The target is a MafI family immunity protein from Oscillatoriaceae. Its binding site is mostly helical and rich in acidic side chains, with hydrophobic patches among them.

Target sequence: MLNYKIVENKLNNALSLAEGMLPKEYIDMVRSDIEQGGEWVLAFETLCDCLIDQNLPISQQFYEILTEIASLLNLKDRHRLEMLKPLVSRQ

The starting design is a 93-residue minibinder: MSKLERAIEALEEGLEILKEEVEGKSEEEIYEIKEENYEKTRELRKKLLELLITDPEEVVKIAIEEAIEGGQPLGVYAYILLRQLLRYYKKKQ

Every structure and binding effect described here is computed, and none is measured. Each mutant is built from the best design so far, called the reference, and compared with it.

Suppose we swap K to F at position 34, R to Y at position 45 and L to N at position 49. On the binder's second helix, K34 forms a salt bridge with target E45, R45 pairs with target D49 and D53, and L49 rests against target Y26 and Q54. Would that be an upgrade?

Result: No, a large predicted downgrade. The mutant has no reliable pose, so its contacts are unknown. Removing positive charges and a hydrophobic contact together may be too much.

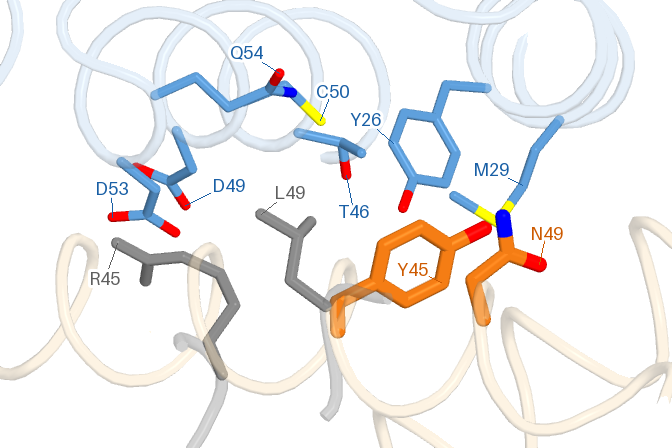
R to Y at position 45 and L to N at position 49, overlaid on the reference pose near target Y26, D49 and D53, with old side chains gray, new ones orange and target residues blue. Dashes in these pictures mark polar contacts in a single prediction; only those that persist from model to model count as bonds in the text.

Binder L49, L52 and I53 gather around target Y26, with L52 only grazing it and I53 also reaching target E25. Would L to I at position 49, L to R at position 52 and I to A at position 53 be a step backward?

Result: Yes, predicted binding worsens sharply. I49 and R52 reach target M29, but target Y26 loses its backbone hydrogen bond from position 49 and its packing with position 53. A looser fit there may be responsible.

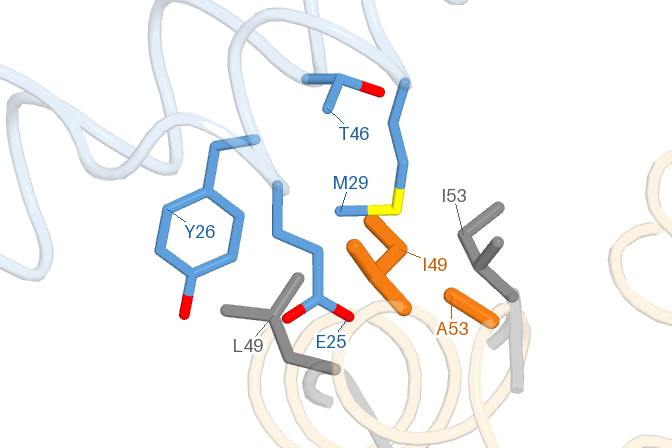
L to I at position 49 and I to A at position 53 near target E25, Y26 and M29, with the old binder overlaid on the new pose.

Would a mutant with only L to K at position 49, beside target Y26 and Q54, outcompete the reference?

Result: No, it is predicted to lose. K49 keeps the backbone hydrogen bond and touches target Q54, but no longer packs against Y26. That ring probably prefers a hydrophobic neighbor.

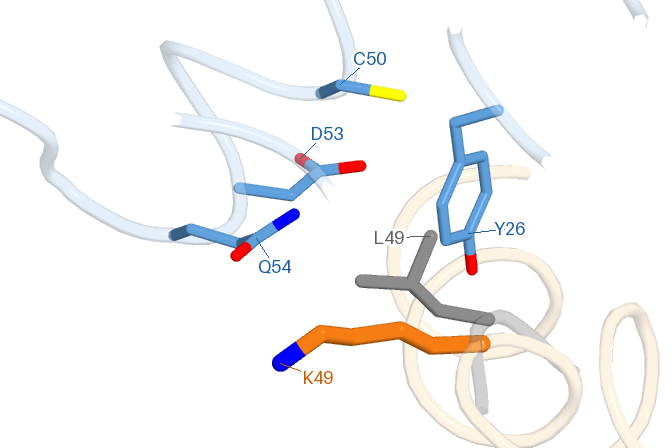
L to K at position 49, beside target Y26 and Q54.

On the binder's fourth helix, Q84 hydrogen-bonds to target D33 and T46 and nestles against M29 and L42. Would Q to V at position 84 be an upgrade?

Result: No, a major downgrade in modelled binding. V84 makes no lasting contact, the pose shifts, and binder K34 loses its salt bridge. Valine is shorter and its side chain cannot hydrogen-bond, so an anchor seems to be gone.

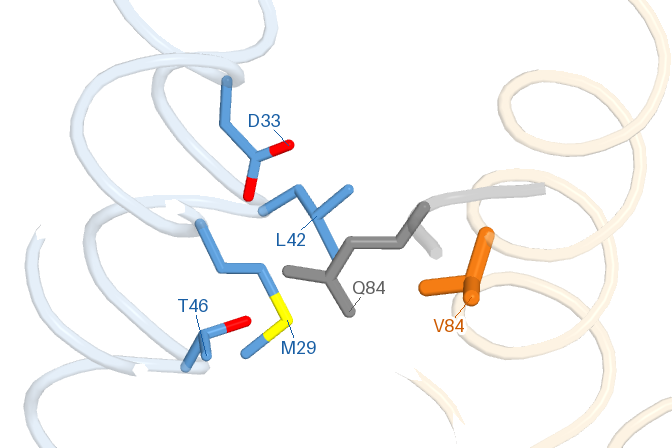
Q to V at position 84, with target M29, D33, L42 and T46.

Binder K46 leans on target D53. Would K to R at position 46 be a step backward?

Result: No, the prediction is more like standing still. R46 touches the same residue, suggesting that either long, positive side chain will do. The reference keeps K46.

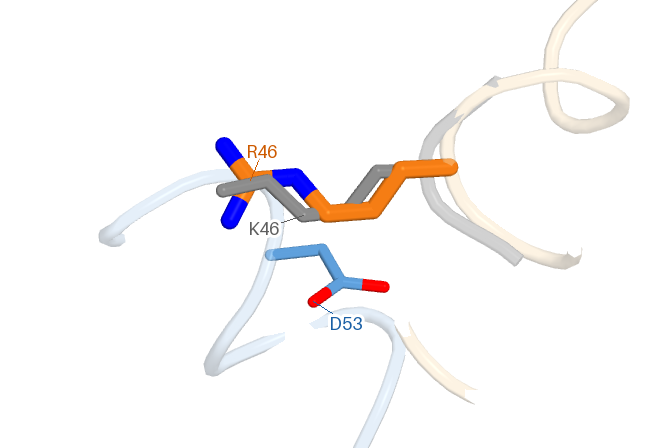
K to R at position 46, next to target D53.

Binder R45 pairs with target D49 and D53, L49 lies against target Y26, and R87 pairs with target D33 and E39. Would R to Y at position 45, L to M at position 49 and R to Y at position 87 beat the reference?

Result: No, this mutant is expected to lose badly. Both tyrosines touch the target but cannot form salt bridges, and M49 packs against target D53 instead of Y26. Lost charge pairing is a likely cause, though no edit is isolated.

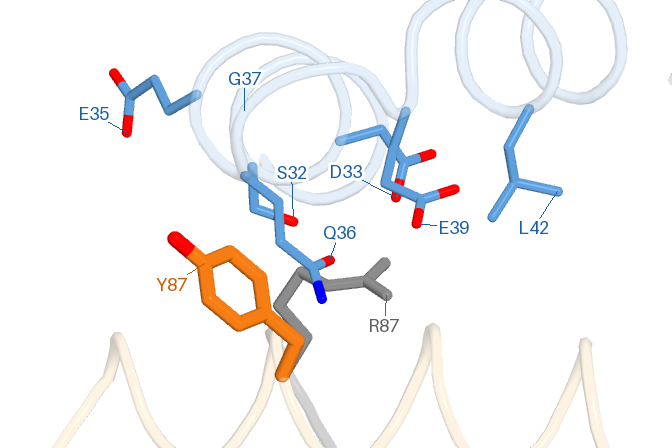
R to Y at position 87, near target S32, D33, Q36 and E39.

Suppose we change K to S at position 34, where lysine pairs with target E45 but sits near the like-charged R80. Is that an upgrade?

Result: No, a predicted downgrade. S34 has no stable partner, and binder Y38 loses its hold on target D49. The salt bridge apparently outweighs any repulsion.

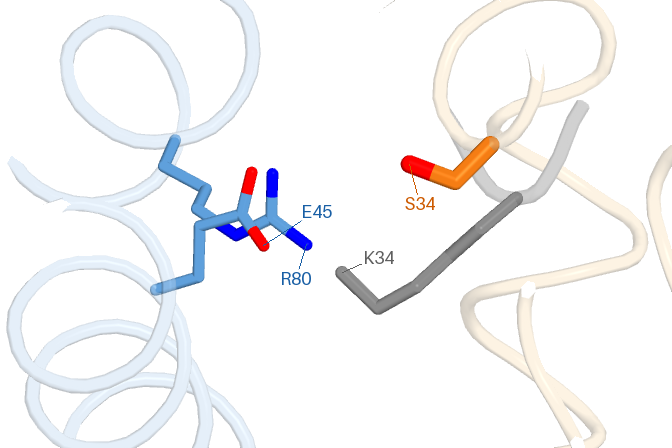
K to S at position 34, with target E45 and R80.

Would L to F at position 49, where leucine meets target Y26 and Q54, be a step backward?

Result: No, a step forward in predicted binding, and this mutant becomes the reference. F49 keeps the same partners and the backbone hydrogen bond. The contacts alone don't explain the gain, but a broad ring may cover the patch better.

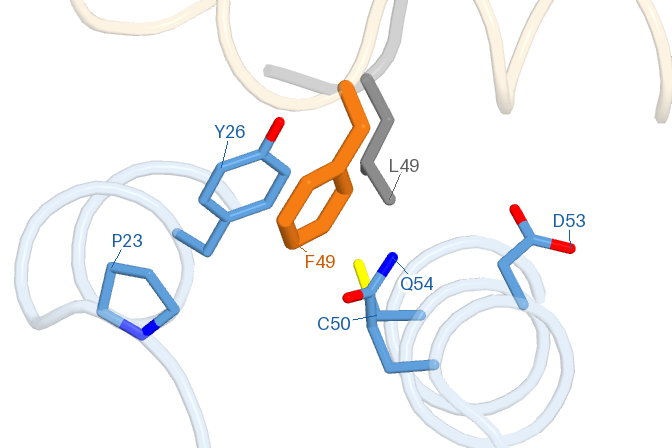
L to F at position 49, among target P23, Y26, C50 and Q54.

Would F to V at position 49, replacing that ring against target Y26 and Q54, outcompete the new reference?

Result: No, it is predicted to fall behind. V49 touches target Y26, C50 and Q54 but loses the backbone hydrogen bond. Small, branched valine probably fills the space less well and suits a helix poorly.

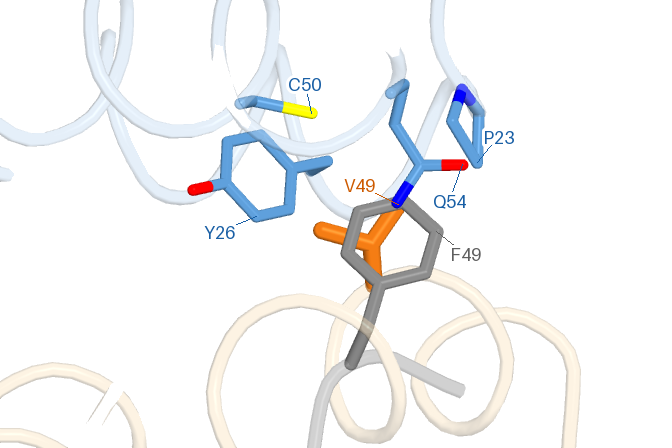
F to V at position 49, with target Y26, C50 and Q54.

Binder E35 pairs with target R80 and hydrogen-bonds to H79. Binder Y38 hydrogen-bonds to target D49 and lies against H79, R80 and M83, while binder K91 pairs with the target's own E35. Would E to D at position 35, Y to M at position 38 and K to R at position 91 be an upgrade?

Result: No, a computed downgrade. D35 keeps its salt bridge, but both hydrogen bonds disappear, as does the salt bridge at position 91. Any of these losses could contribute.

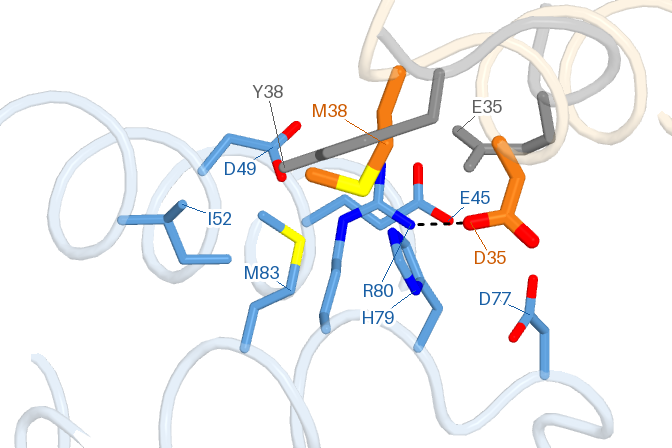
Y to M at position 38 and E to D at position 35, near target D49, H79, R80 and M83.

Binder Y38 sits by target D49 and H79, loop residue I53 by target E25 and Y26, and Y88 by target D28 and M29. Would Y to W at position 38, I to F at position 53 and Y to F at position 88 set the binder back?

Result: No, predicted binding stands still, and the reference stays. W38 adds target I52, F53 adds target M29, and F88 adds target E25. Lost polar contacts, including binder R45's salt bridge to target D49, may offset the extra packing.

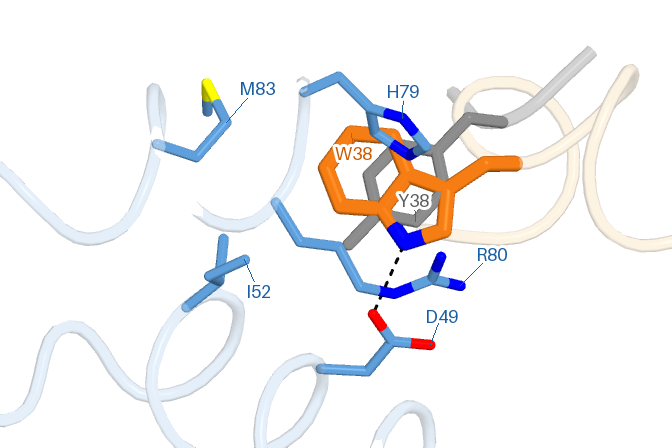
Y to W at position 38, with target D49, I52, H79 and M83.

Would E to A at position 35, removing the binder glutamate that engages target H79 and R80, outcompete the reference?

Result: No, it is expected to lose by a wide margin. A35 merely brushes target D77, and binder R45 and K91 each lose a salt bridge too. Pairing with target R80 seems valuable despite the acids nearby.

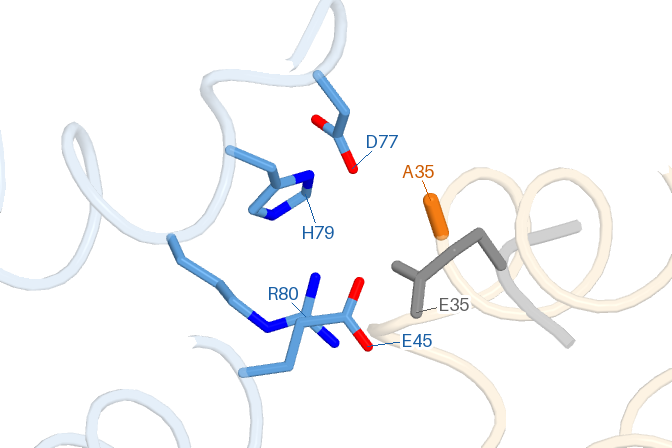
E to A at position 35, with target D77, H79 and R80.

Suppose that same partner of target H79 and R80 is just shortened, with E to D at position 35. Is that an upgrade?

Result: No, more of a predicted wash, so glutamate stays. D35 holds target R80 without the hydrogen bond to H79, suggesting that charge matters most. It also points to positions 38 and 91 for the earlier loss in the mutant carrying D35.

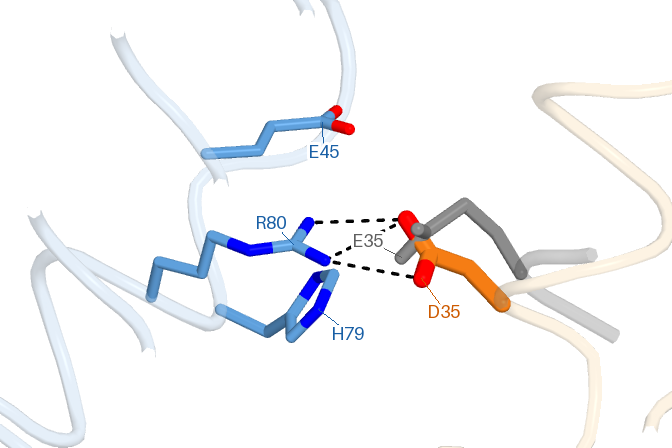
E to D at position 35, with target E45, H79 and R80.

Binder R42 forms a salt bridge with target D53. Would R to Q at position 42 be a step backward?

Result: Yes, modelled binding worsens greatly. Q42 only skims target D49, and binder Y38 stops packing against that residue. This acidic patch appears to need a positive charge, which glutamine lacks.

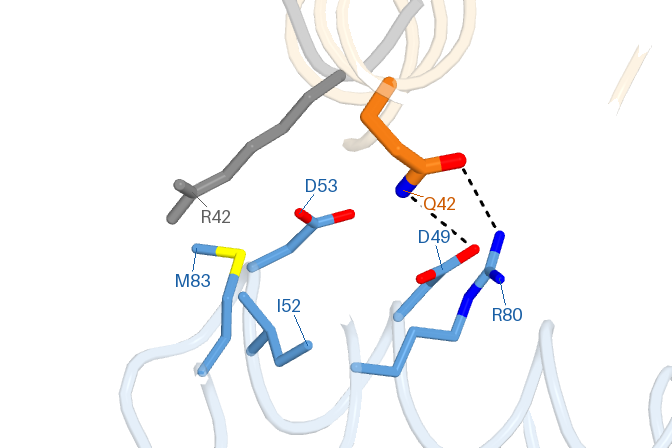
R to Q at position 42, near target D49 and D53.

Binder Y31 rests on target V41 and L42, Y38 on the target patch around D49, and I53 on target E25 and Y26. Would Y to H at position 31, Y to W at position 38 and I to F at position 53 outcompete the reference?

Result: Yes, it is predicted to win, and all three edits enter the reference. H31 hydrogen-bonds to target E45, while W38 and F53 again add target I52 and M29. Those two edits previously came out even alongside F88, which hints that H31 helps, though it is not tested alone.

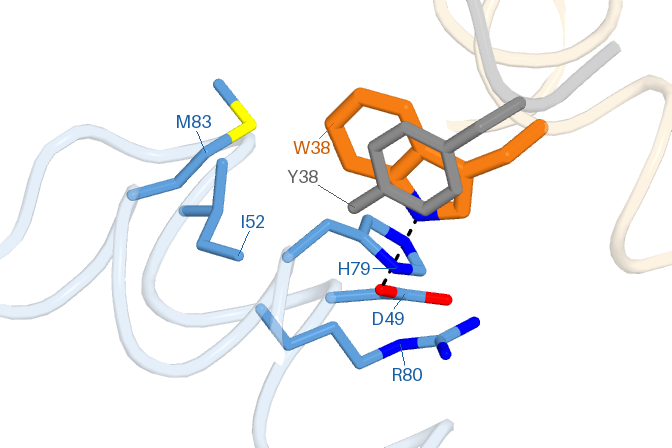
Y to W at position 38, among target D49, I52, H79, R80 and M83.

Binder L81 has no consistent contact with the target. Would L to K at position 81 be an upgrade?

Result: No, the prediction is a wash, and L81 stays. K81 grazes target Y26, M29 and T46, probably too lightly to matter.

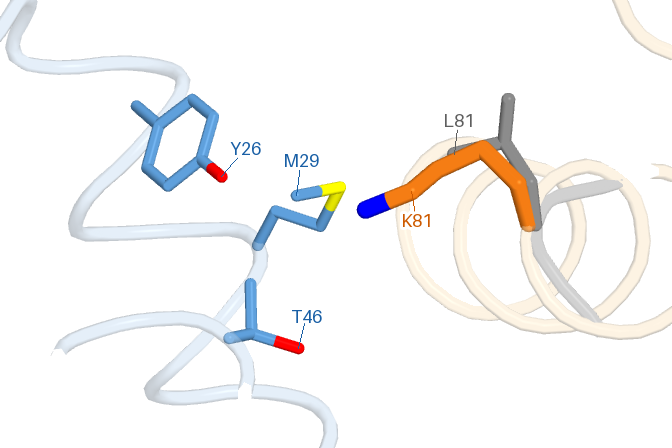
L to K at position 81, near target Y26, M29 and T46.

Binder E35 still pairs with target R80, close to the acidic E45 and D77. Would E to L at position 35 be a step backward?

Result: Yes, predicted binding worsens. L35 settles against target D77, but that packing apparently cannot replace the salt bridge.

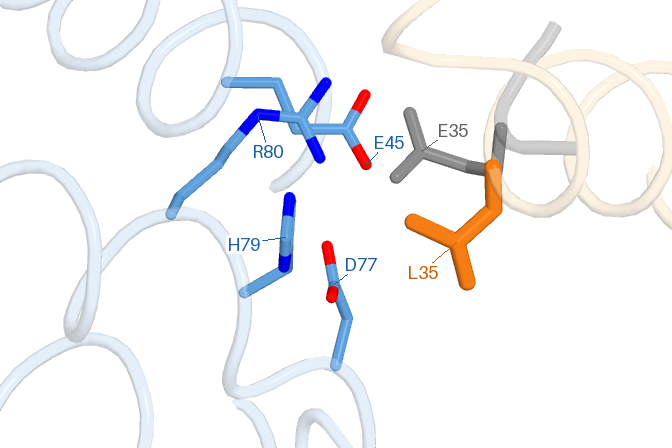
E to L at position 35, with target E45, D77 and R80.

Binder L48 and A63 make no lasting target contact, while Y88 lies against target E25, D28 and M29. Would L to V at position 48, A to L at position 63 and Y to F at position 88 beat the reference?

Result: Plausibly not; they look evenly matched in the prediction, and the edits are dropped. V48 and L63 stay out of contact, and F88 keeps the same partners, so the tyrosine hydroxyl seems dispensable.

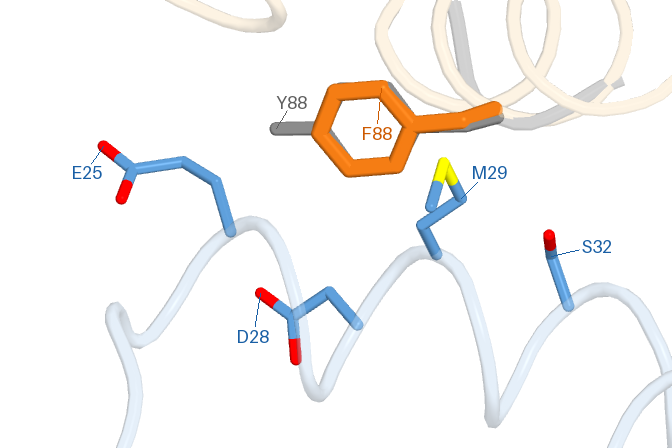
Y to F at position 88, with target E25, D28 and M29.

The best design overall carries H31, W38, F49 and F53. It is predicted to bind far better than the starting design, with a confidently modelled interface.

Final sequence: MSKLERAIEALEEGLEILKEEVEGKSEEEIHEIKEENWEKTRELRKKLFELLFTDPEEVVKIAIEEAIEGGQPLGVYAYILLRQLLRYYKKKQ

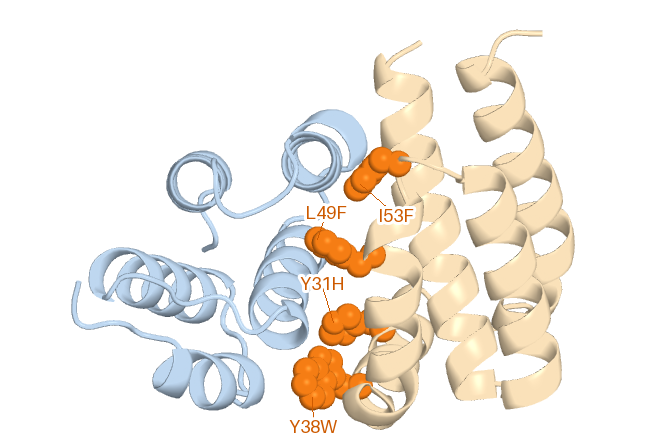
The final complex, with the target pale blue, the binder pale orange and side chains that differ from the start as orange spheres.

So what does this target want from a binder? The predictions favor matched charges along the binder's second helix: K34 for target E45, R42 for target D53, and either E or D at position 35 for target R80. Binder R45, R87 and K91 also pair with target acids, although they are edited only in combination. On the fourth helix, the predictions favor keeping Q84, with its hydrogen bonds to target D33 and T46.

Around these polar anchors, they favor aromatic packing, most clearly F49 against target Y26. As a group, they also favor W38 against target I52, H79 and M83, F53 against target Y26 and M29, and H31 as a hydrogen-bond partner for target E45. Binder positions 46, 81 and 88 appear to tolerate the substitutions tried. The edits to avoid, by these predictions, are those that neutralize the salt bridges, strip position 84 of its hydrogen bonds, or put a small or charged side chain at position 49.